A nanobody against the toxin RelE

The binder covers a mostly helical face of RelE, an addiction module toxin from Pseudomonadota, along with an adjoining loop and the strand near its N terminus. The structures and outcomes here all come from computational prediction and have not been tested by experiment.

Target sequence: MARVEWTKHALKQLKSIPGNYRKAISEKISMLQRYPALVANLDIKKMAGGEGEFRMRVGDYRVIYRIENGEPVVITIQRIARRTSTTY

Starting nanobody: QVQLVQSGGGLVQAGGSLRLSCAASVRVSDLAGVGWYRQAPGKQRELVADIWSSGLIIYADSGKGRFTISRDNAKNTVYLQMNRLKPEDTAVYYCHALLHFIPNDNAWGQGTQVTVSS

The two are predicted to dock like this:
């Protein structure tokens, strides 16, 4: 299992999300806590840029997180953004 | 604080059935997820089944097709129905709960021994 930590930024973003979407995001982040189990059940991609960041999609939202190896493994939720941030 | 009280378990012959129960001190519908783990002697604790607040259910391969996880929100209880038990299912079984919005604040049940004789 992994320890989950939150940046202040990610917590602020979470609080601004409507309640039904917030619960969905919380559930998927709780599934991350079972790391390395259940990873195949989550919509995850490794992000470019070499910082060890991952993107997890939850409905219209993206959860950006880092994994730091150790005992315990630490997963830090960096930010949560809606996918509507288009170039259009 | 979430407290989980387990019941069920015991000695059963191969081919038999058991139902494990996990009663929560809070509404089960308010938890992000509840799962069952097991630990056989000399082995690491492994996931058996999960039920999530959305209704999503996930089974590990070891019990797939034989085990059923369910919840009864009125009784604040999660169940693991184990059918066609095999000696290799012998382990201490633990329920585990994860809370919404409170990372790392999780709860373990006290564990229950399941012993399957051949």
């Amino acid at each position: 299992m992994a320890r989950v930590e939150w940046t202040k930024h990610a917590l602020k973003q979470l609080k601004s999300i409507p309640g039904n979407y917030r619960k969905a995001i919380s559930e998927k982040i709780s599934m991350l806590q079972r790391y390395p189990a259940l990873v195949a059940n989550l919509d995850i991609k490794k992000m470019a840029g070499g910082e060890g960041e991952f993107r997890m999609r939850v409905g219209d939202y993206r959860v950006i997180y880092r994994i730091e190896n150790g005992e315990p493994v630490v997963i830090t939720i960096q930010r949560i953004a809606r996918r509507t941030s288009t170039t259009y | 604080q979430v407290q989980l009280v387990q019941s069920g378990g015991g000695l059963v012959q191969a081919g038999g059935s058991l139902r494990l129960s996990c009663a929560a001190s809070v509404r089960v519908s308010d938890l992000a997820g509840v799962g069952w783990y097991r630990q056989a002697p000399g082995k690491q604790r492994e996931l058996v089944a999960d039920i999530w607040s959305s209704g999503l259910i996930i089974y590990a391969d070891s019990g797939k097709g034989r085990f059923t996880i369910s919840r009864d929100n009125a009784k604040n209880t999660v169940y693991l129905q184990m059918n066609r038990l095999k000696p290799e299912d012998t382990a201490v079984y633990y329920c585990h709960a994860l809370l919404h919005f409170i990372p790392n604040d999780n709860a373990w049940g006290q564990g229950t021994q399941v012993t399957v004789s051949s």

Numbering is sequential along each chain, without an antibody scheme. At the outset, the binder's CDR2 lies against target E27, M31, R34 and L38, while CDR3 runs past target S26 and Q33 to the strand bearing V4 and W6. Each round modifies the current lead, initially the starting design.

Round 1 makes two CDR3 replacements, L98N and F101L, and the predicted affinity falls. Binder L98 rests against target S30, Q33 and R34, whereas asparagine meets the latter two through hydrogen bonds. The smaller L101 keeps target R22 but loses K23 and the backbone hydrogen bond to S26. The new polar bonds may not repay the lost packing, though neither replacement is isolated.

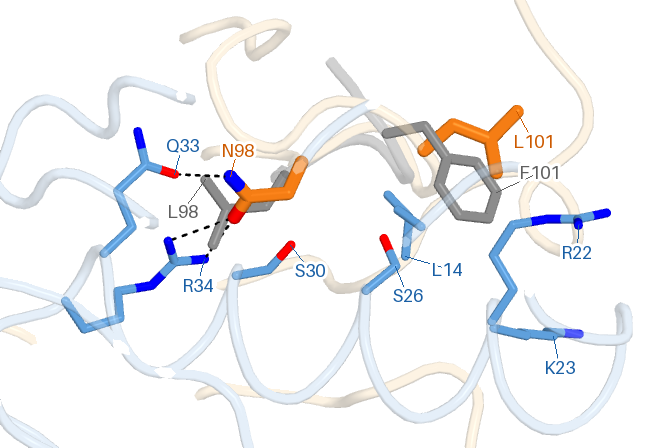
L98N and F101L near target R22, S26, Q33 and R34, with old side chains gray, new ones orange and target residues blue. Here and below, any dashes link polar atoms that lie close in one sampled model; the discussion ignores those that don't recur across predictions.

Round 2 pairs S53R in CDR2 with F101Y. This variant is predicted to engage the target about as strongly as the current lead, which stays. R53 keeps the backbone hydrogen bond to target E27 but loses serine's side-chain bond, and forms no salt bridge. Y101 shifts from target R22 and K23 toward E27 and S30. Gains and losses may cancel.

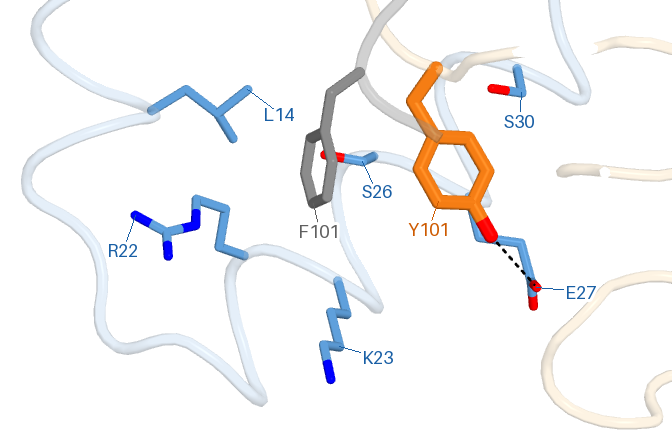
F101Y near target K23, S26, E27 and S30.

Round 3 tries D50L in CDR2. The predicted verdict is a severely impaired binder. The aspartate forms a salt bridge with target R34, and with leucine there the complex cannot be placed reliably. The inference is that this arginine needs a negatively charged partner.

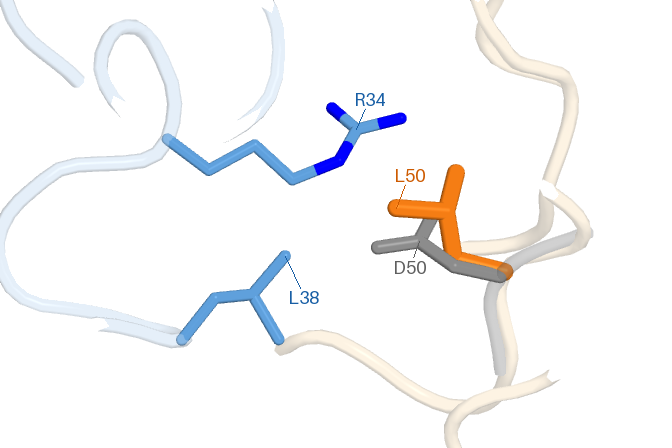
D50L, overlaid on the earlier pose, beside target R34 and L38.

Round 4 combines F101L and N104R in CDR3, and the modelled association is disfavored relative to the current lead. L101 touches only target S26. Binder N104 lies along target R3 and hydrogen-bonds to the V4 backbone, but arginine finds no lasting partner, perhaps because it is too long or is repelled by R3. Either replacement could be responsible.

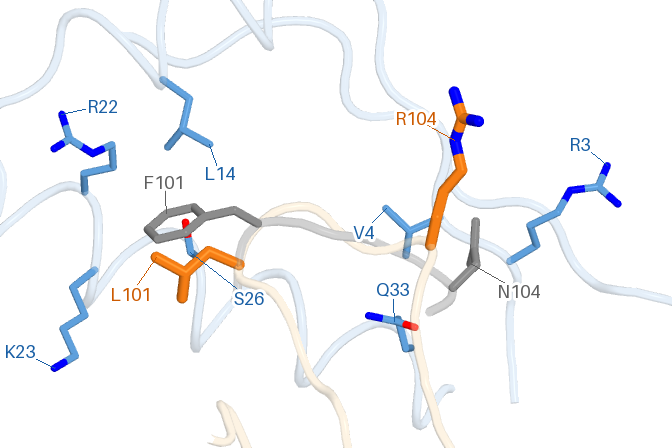
F101L and N104R near target R3, V4, R22 and S26.

Round 5 introduces I58T in CDR2, and the computed affinity drops. Isoleucine contacts target L38 and N41, while threonine reaches only L38. Binder W52 also loses L38, and binder H96 loses its hydrogen bond to R34. A small polar side chain probably leaves this largely nonpolar patch underfilled.

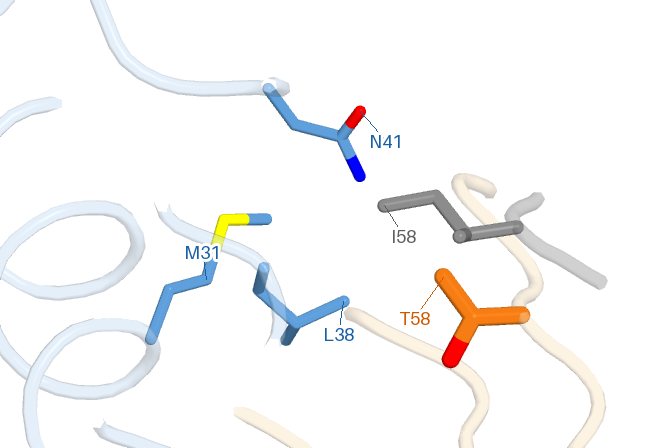
I58T near target M31, L38 and N41.

Round 6 makes S53L and I58F in CDR2. The variant is predicted to engage the target more strongly and becomes the current lead. L53 gives up serine's side-chain bond to target E27 but keeps the backbone one. F58 retains target L38 and N41 and adds M31. Broader hydrophobic coverage is a plausible cause, although the pair shares the credit.

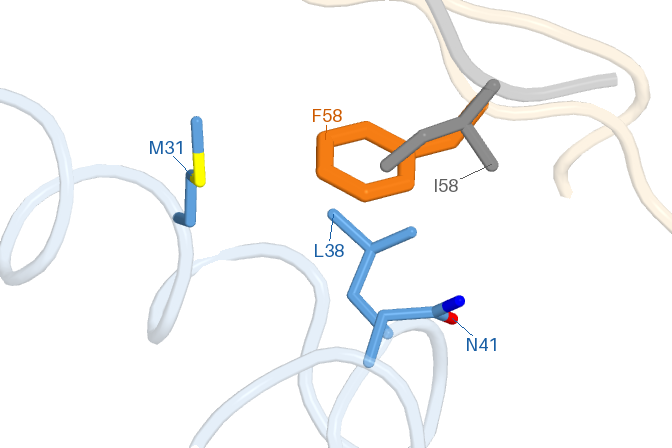
I58F near target M31, L38 and N41.

Round 7 brings L98I and F101W to CDR3. The predicted verdict is an improved binder, and both are carried forward. In the outgoing lead L98 touches only target Q33, whereas the branched isoleucine also meets R34. F101 contacts target S26, E27 and S30, but W101 has no consistent partner in this model, so the contacts explain the gain only partly.

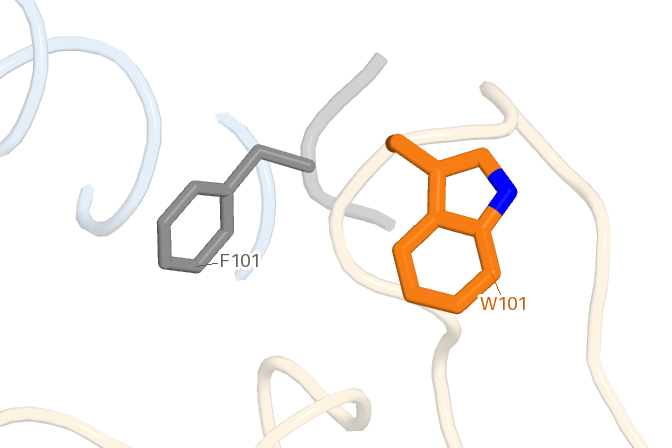
F101W, with the old binder overlaid on the new pose and no target residue near enough to draw.

Round 8 tests S54K and F58N in CDR2, and the predicted association is strongly disfavored. Binder S54 hydrogen-bonds to target E27 through both backbone and side chain, while lysine merely leans against it despite the opposite charge. N58 gains a hydrogen bond to target N41 but gives up M31. Both the short hydroxyl and the nonpolar ring may be missed.

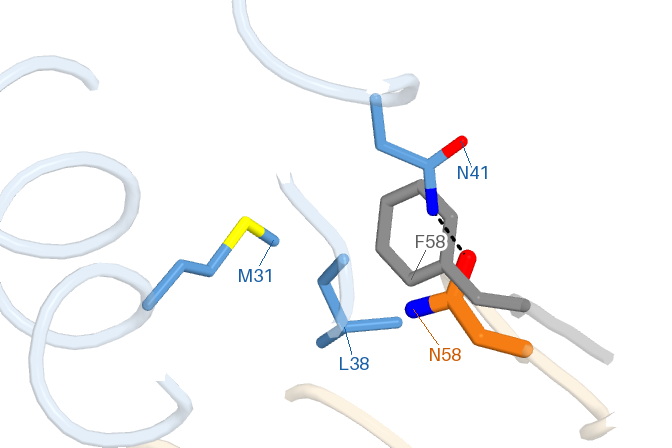
F58N near target M31, L38 and N41.

Round 9 joins D50G in CDR2 with I98L in CDR3, and the predicted affinity falls steeply. Both original residues contact target R34, and the variant has no dependable pose. Since earlier leads tolerate leucine at 98, loss of the salt bridge is the likelier cause.

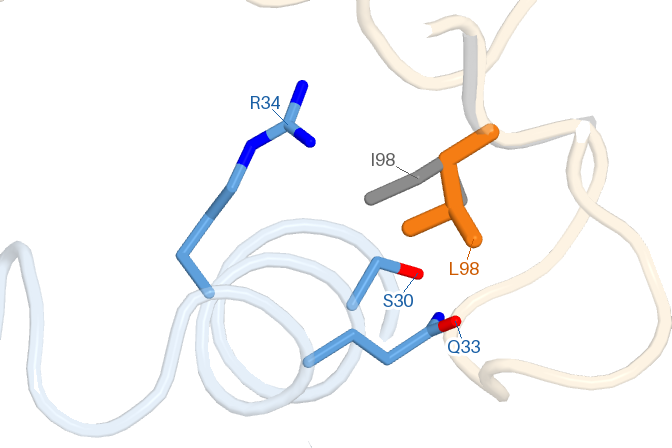
I98L, overlaid on the earlier pose, near target S30, Q33 and R34.

Round 10 places P103S in CDR3. This variant is expected to engage the target more strongly and takes over as the current lead. The proline has by now no stable target contact, while serine makes a backbone hydrogen bond to target Q33. Removing proline frees a backbone NH and loosens the loop, either of which could allow that bond.

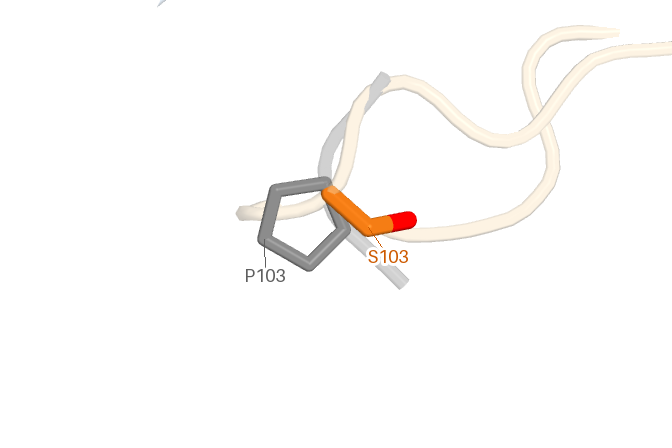
P103S, with no target residue near enough to draw.

Round 11 applies I98L and I102F in CDR3. The computed verdict is an impaired binder. Leucine keeps isoleucine's contacts with target Q33 and R34, and F102 extends from target W6 to L14 and S26. However, binder L47 and D50 lose packing against R34. The loop may be disturbing the fit around that arginine, but the contacts give no clear answer.

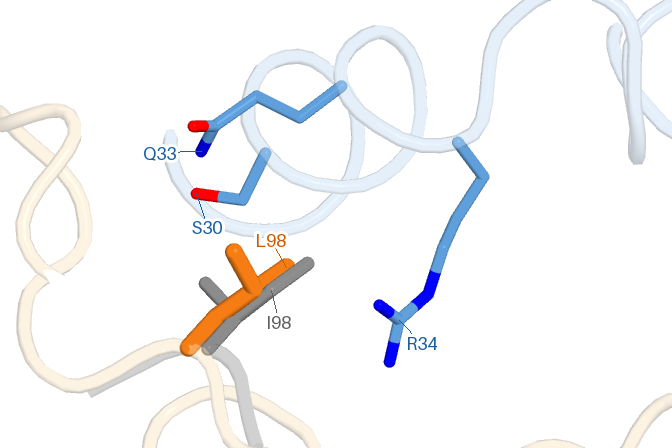
I98L near target S30, Q33 and R34.

Round 12 makes I98Q in CDR3, and the modelled association is heavily disfavored. Glutamine exchanges isoleucine's packing against target Q33 and R34 for hydrogen bonds, and binder Y37, L47 and D50 all lose packing against R34. This echoes asparagine in round 1, now in isolation, and suggests that position 98 serves as a nonpolar wall beside the arginine.

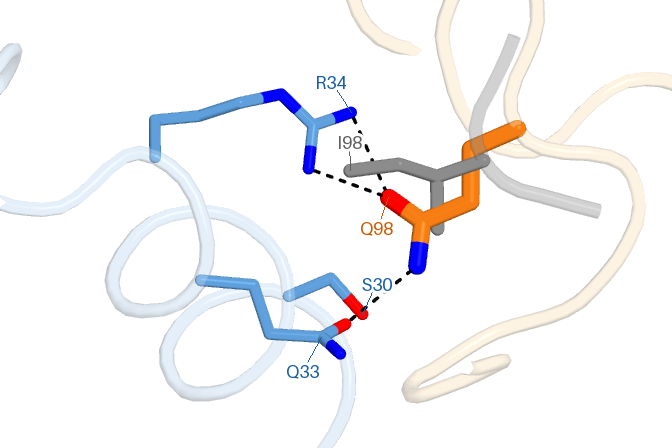
I98Q near target S30, Q33 and R34.

Round 13 couples W52F with L53Y in CDR2, and the predicted affinity declines. F52 keeps tryptophan's contacts with target E27, S30 and M31 and adds L38. Y53 makes a backbone hydrogen bond to E27, which leucine only grazes. Elsewhere, binder Y37 loses its hydrogen bond to R34, and W101 loses the hold it has acquired on E27 and S30. These indirect losses may outweigh the local gains.

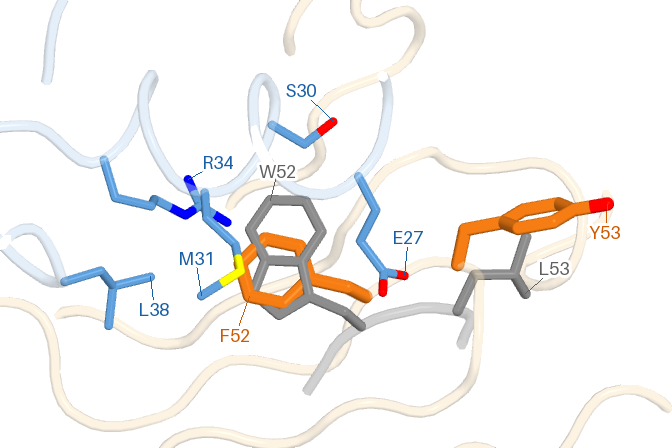
W52F and L53Y near target E27, S30, M31 and L38.

Round 14 uses F58W in CDR2 and S103V in CDR3. The variant is predicted to engage the target less strongly than the current lead. Tryptophan keeps target L38 but trades M31 and N41 for A37, and valine loses serine's backbone bond to Q33. The larger ring may fit poorly, or the branched valine may restrict the loop.

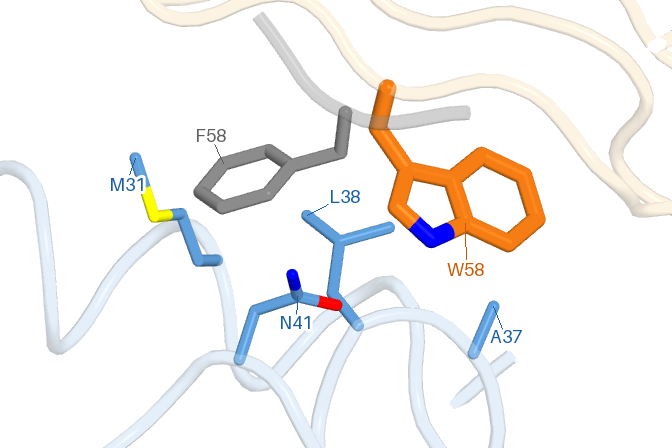
F58W near target M31, A37, L38 and N41.

Round 15 combines D50T in CDR2 with N104R in CDR3. The predicted verdict is a greatly impaired binder. The replacements remove the partners of target R34 and the V4 backbone, and no trustworthy pose emerges. Like leucine and glycine, threonine lacks the charge at 50, which probably matters most, though R104 may contribute.

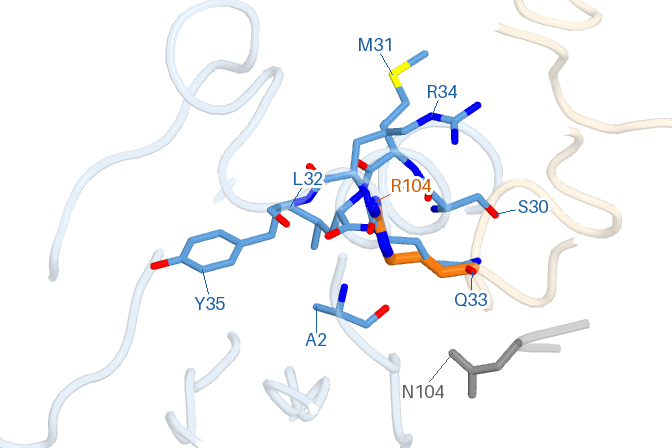
N104R, overlaid on the earlier pose, near target A2, Q33 and R34.

Round 16 makes W52V and F58I in CDR2, and the computed association is disfavored relative to the current lead. V52 keeps target E27 and M31 but loses S30, and I58 loses N41. Binder S54 also loses its backbone bond to E27, and L56 leaves M31. Shrinking both aromatics appears to loosen CDR2 against the helix.

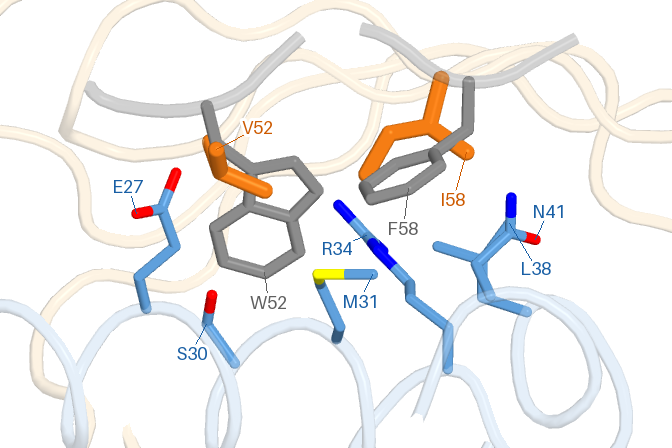
W52V and F58I near target E27, S30, M31, L38 and N41.

The best design is the lead from round 10, carrying S53L, I58F, L98I, F101W and P103S. It is predicted to bind far better than the start, with a confidently modelled interface.

Final nanobody: QVQLVQSGGGLVQAGGSLRLSCAASVRVSDLAGVGWYRQAPGKQRELVADIWLSGLIFYADSGKGRFTISRDNAKNTVYLQMNRLKPEDTAVYYCHAILHWISNDNAWGQGTQVTVSS

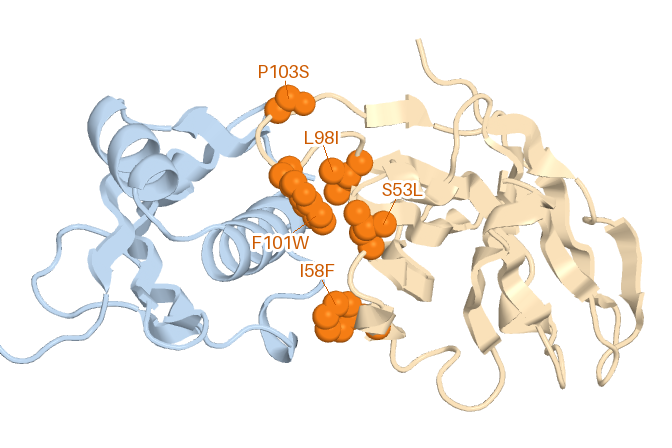
The whole complex, with the target pale blue, the binder pale orange and side chains that differ from the start as orange spheres.

The predictions favor a binder built around target R34. Binder D50 supplies the opposite charge, framework Y37 and CDR3 H96 add hydrogen bonds, and L47 and I98 provide nonpolar walls. Target M31 and L38 favor hydrophobic cover, supplied by W52, L56 and F58, while target E27 is met by the small hydroxyl of S54. In CDR3, serine is preferred to proline at 103, W101 lies along the helix, I102 meets target W6, and N104 bonds to the V4 backbone.

The clearest things to avoid, by these predictions, are an uncharged residue at 50, a polar amide at 98 and a small polar residue at 58. Smaller residues at 52, lysine at 54, tryptophan at 58, leucine at 101 and arginine at 104 also appear in disfavored variants, but only alongside other replacements, so the case against them is weaker.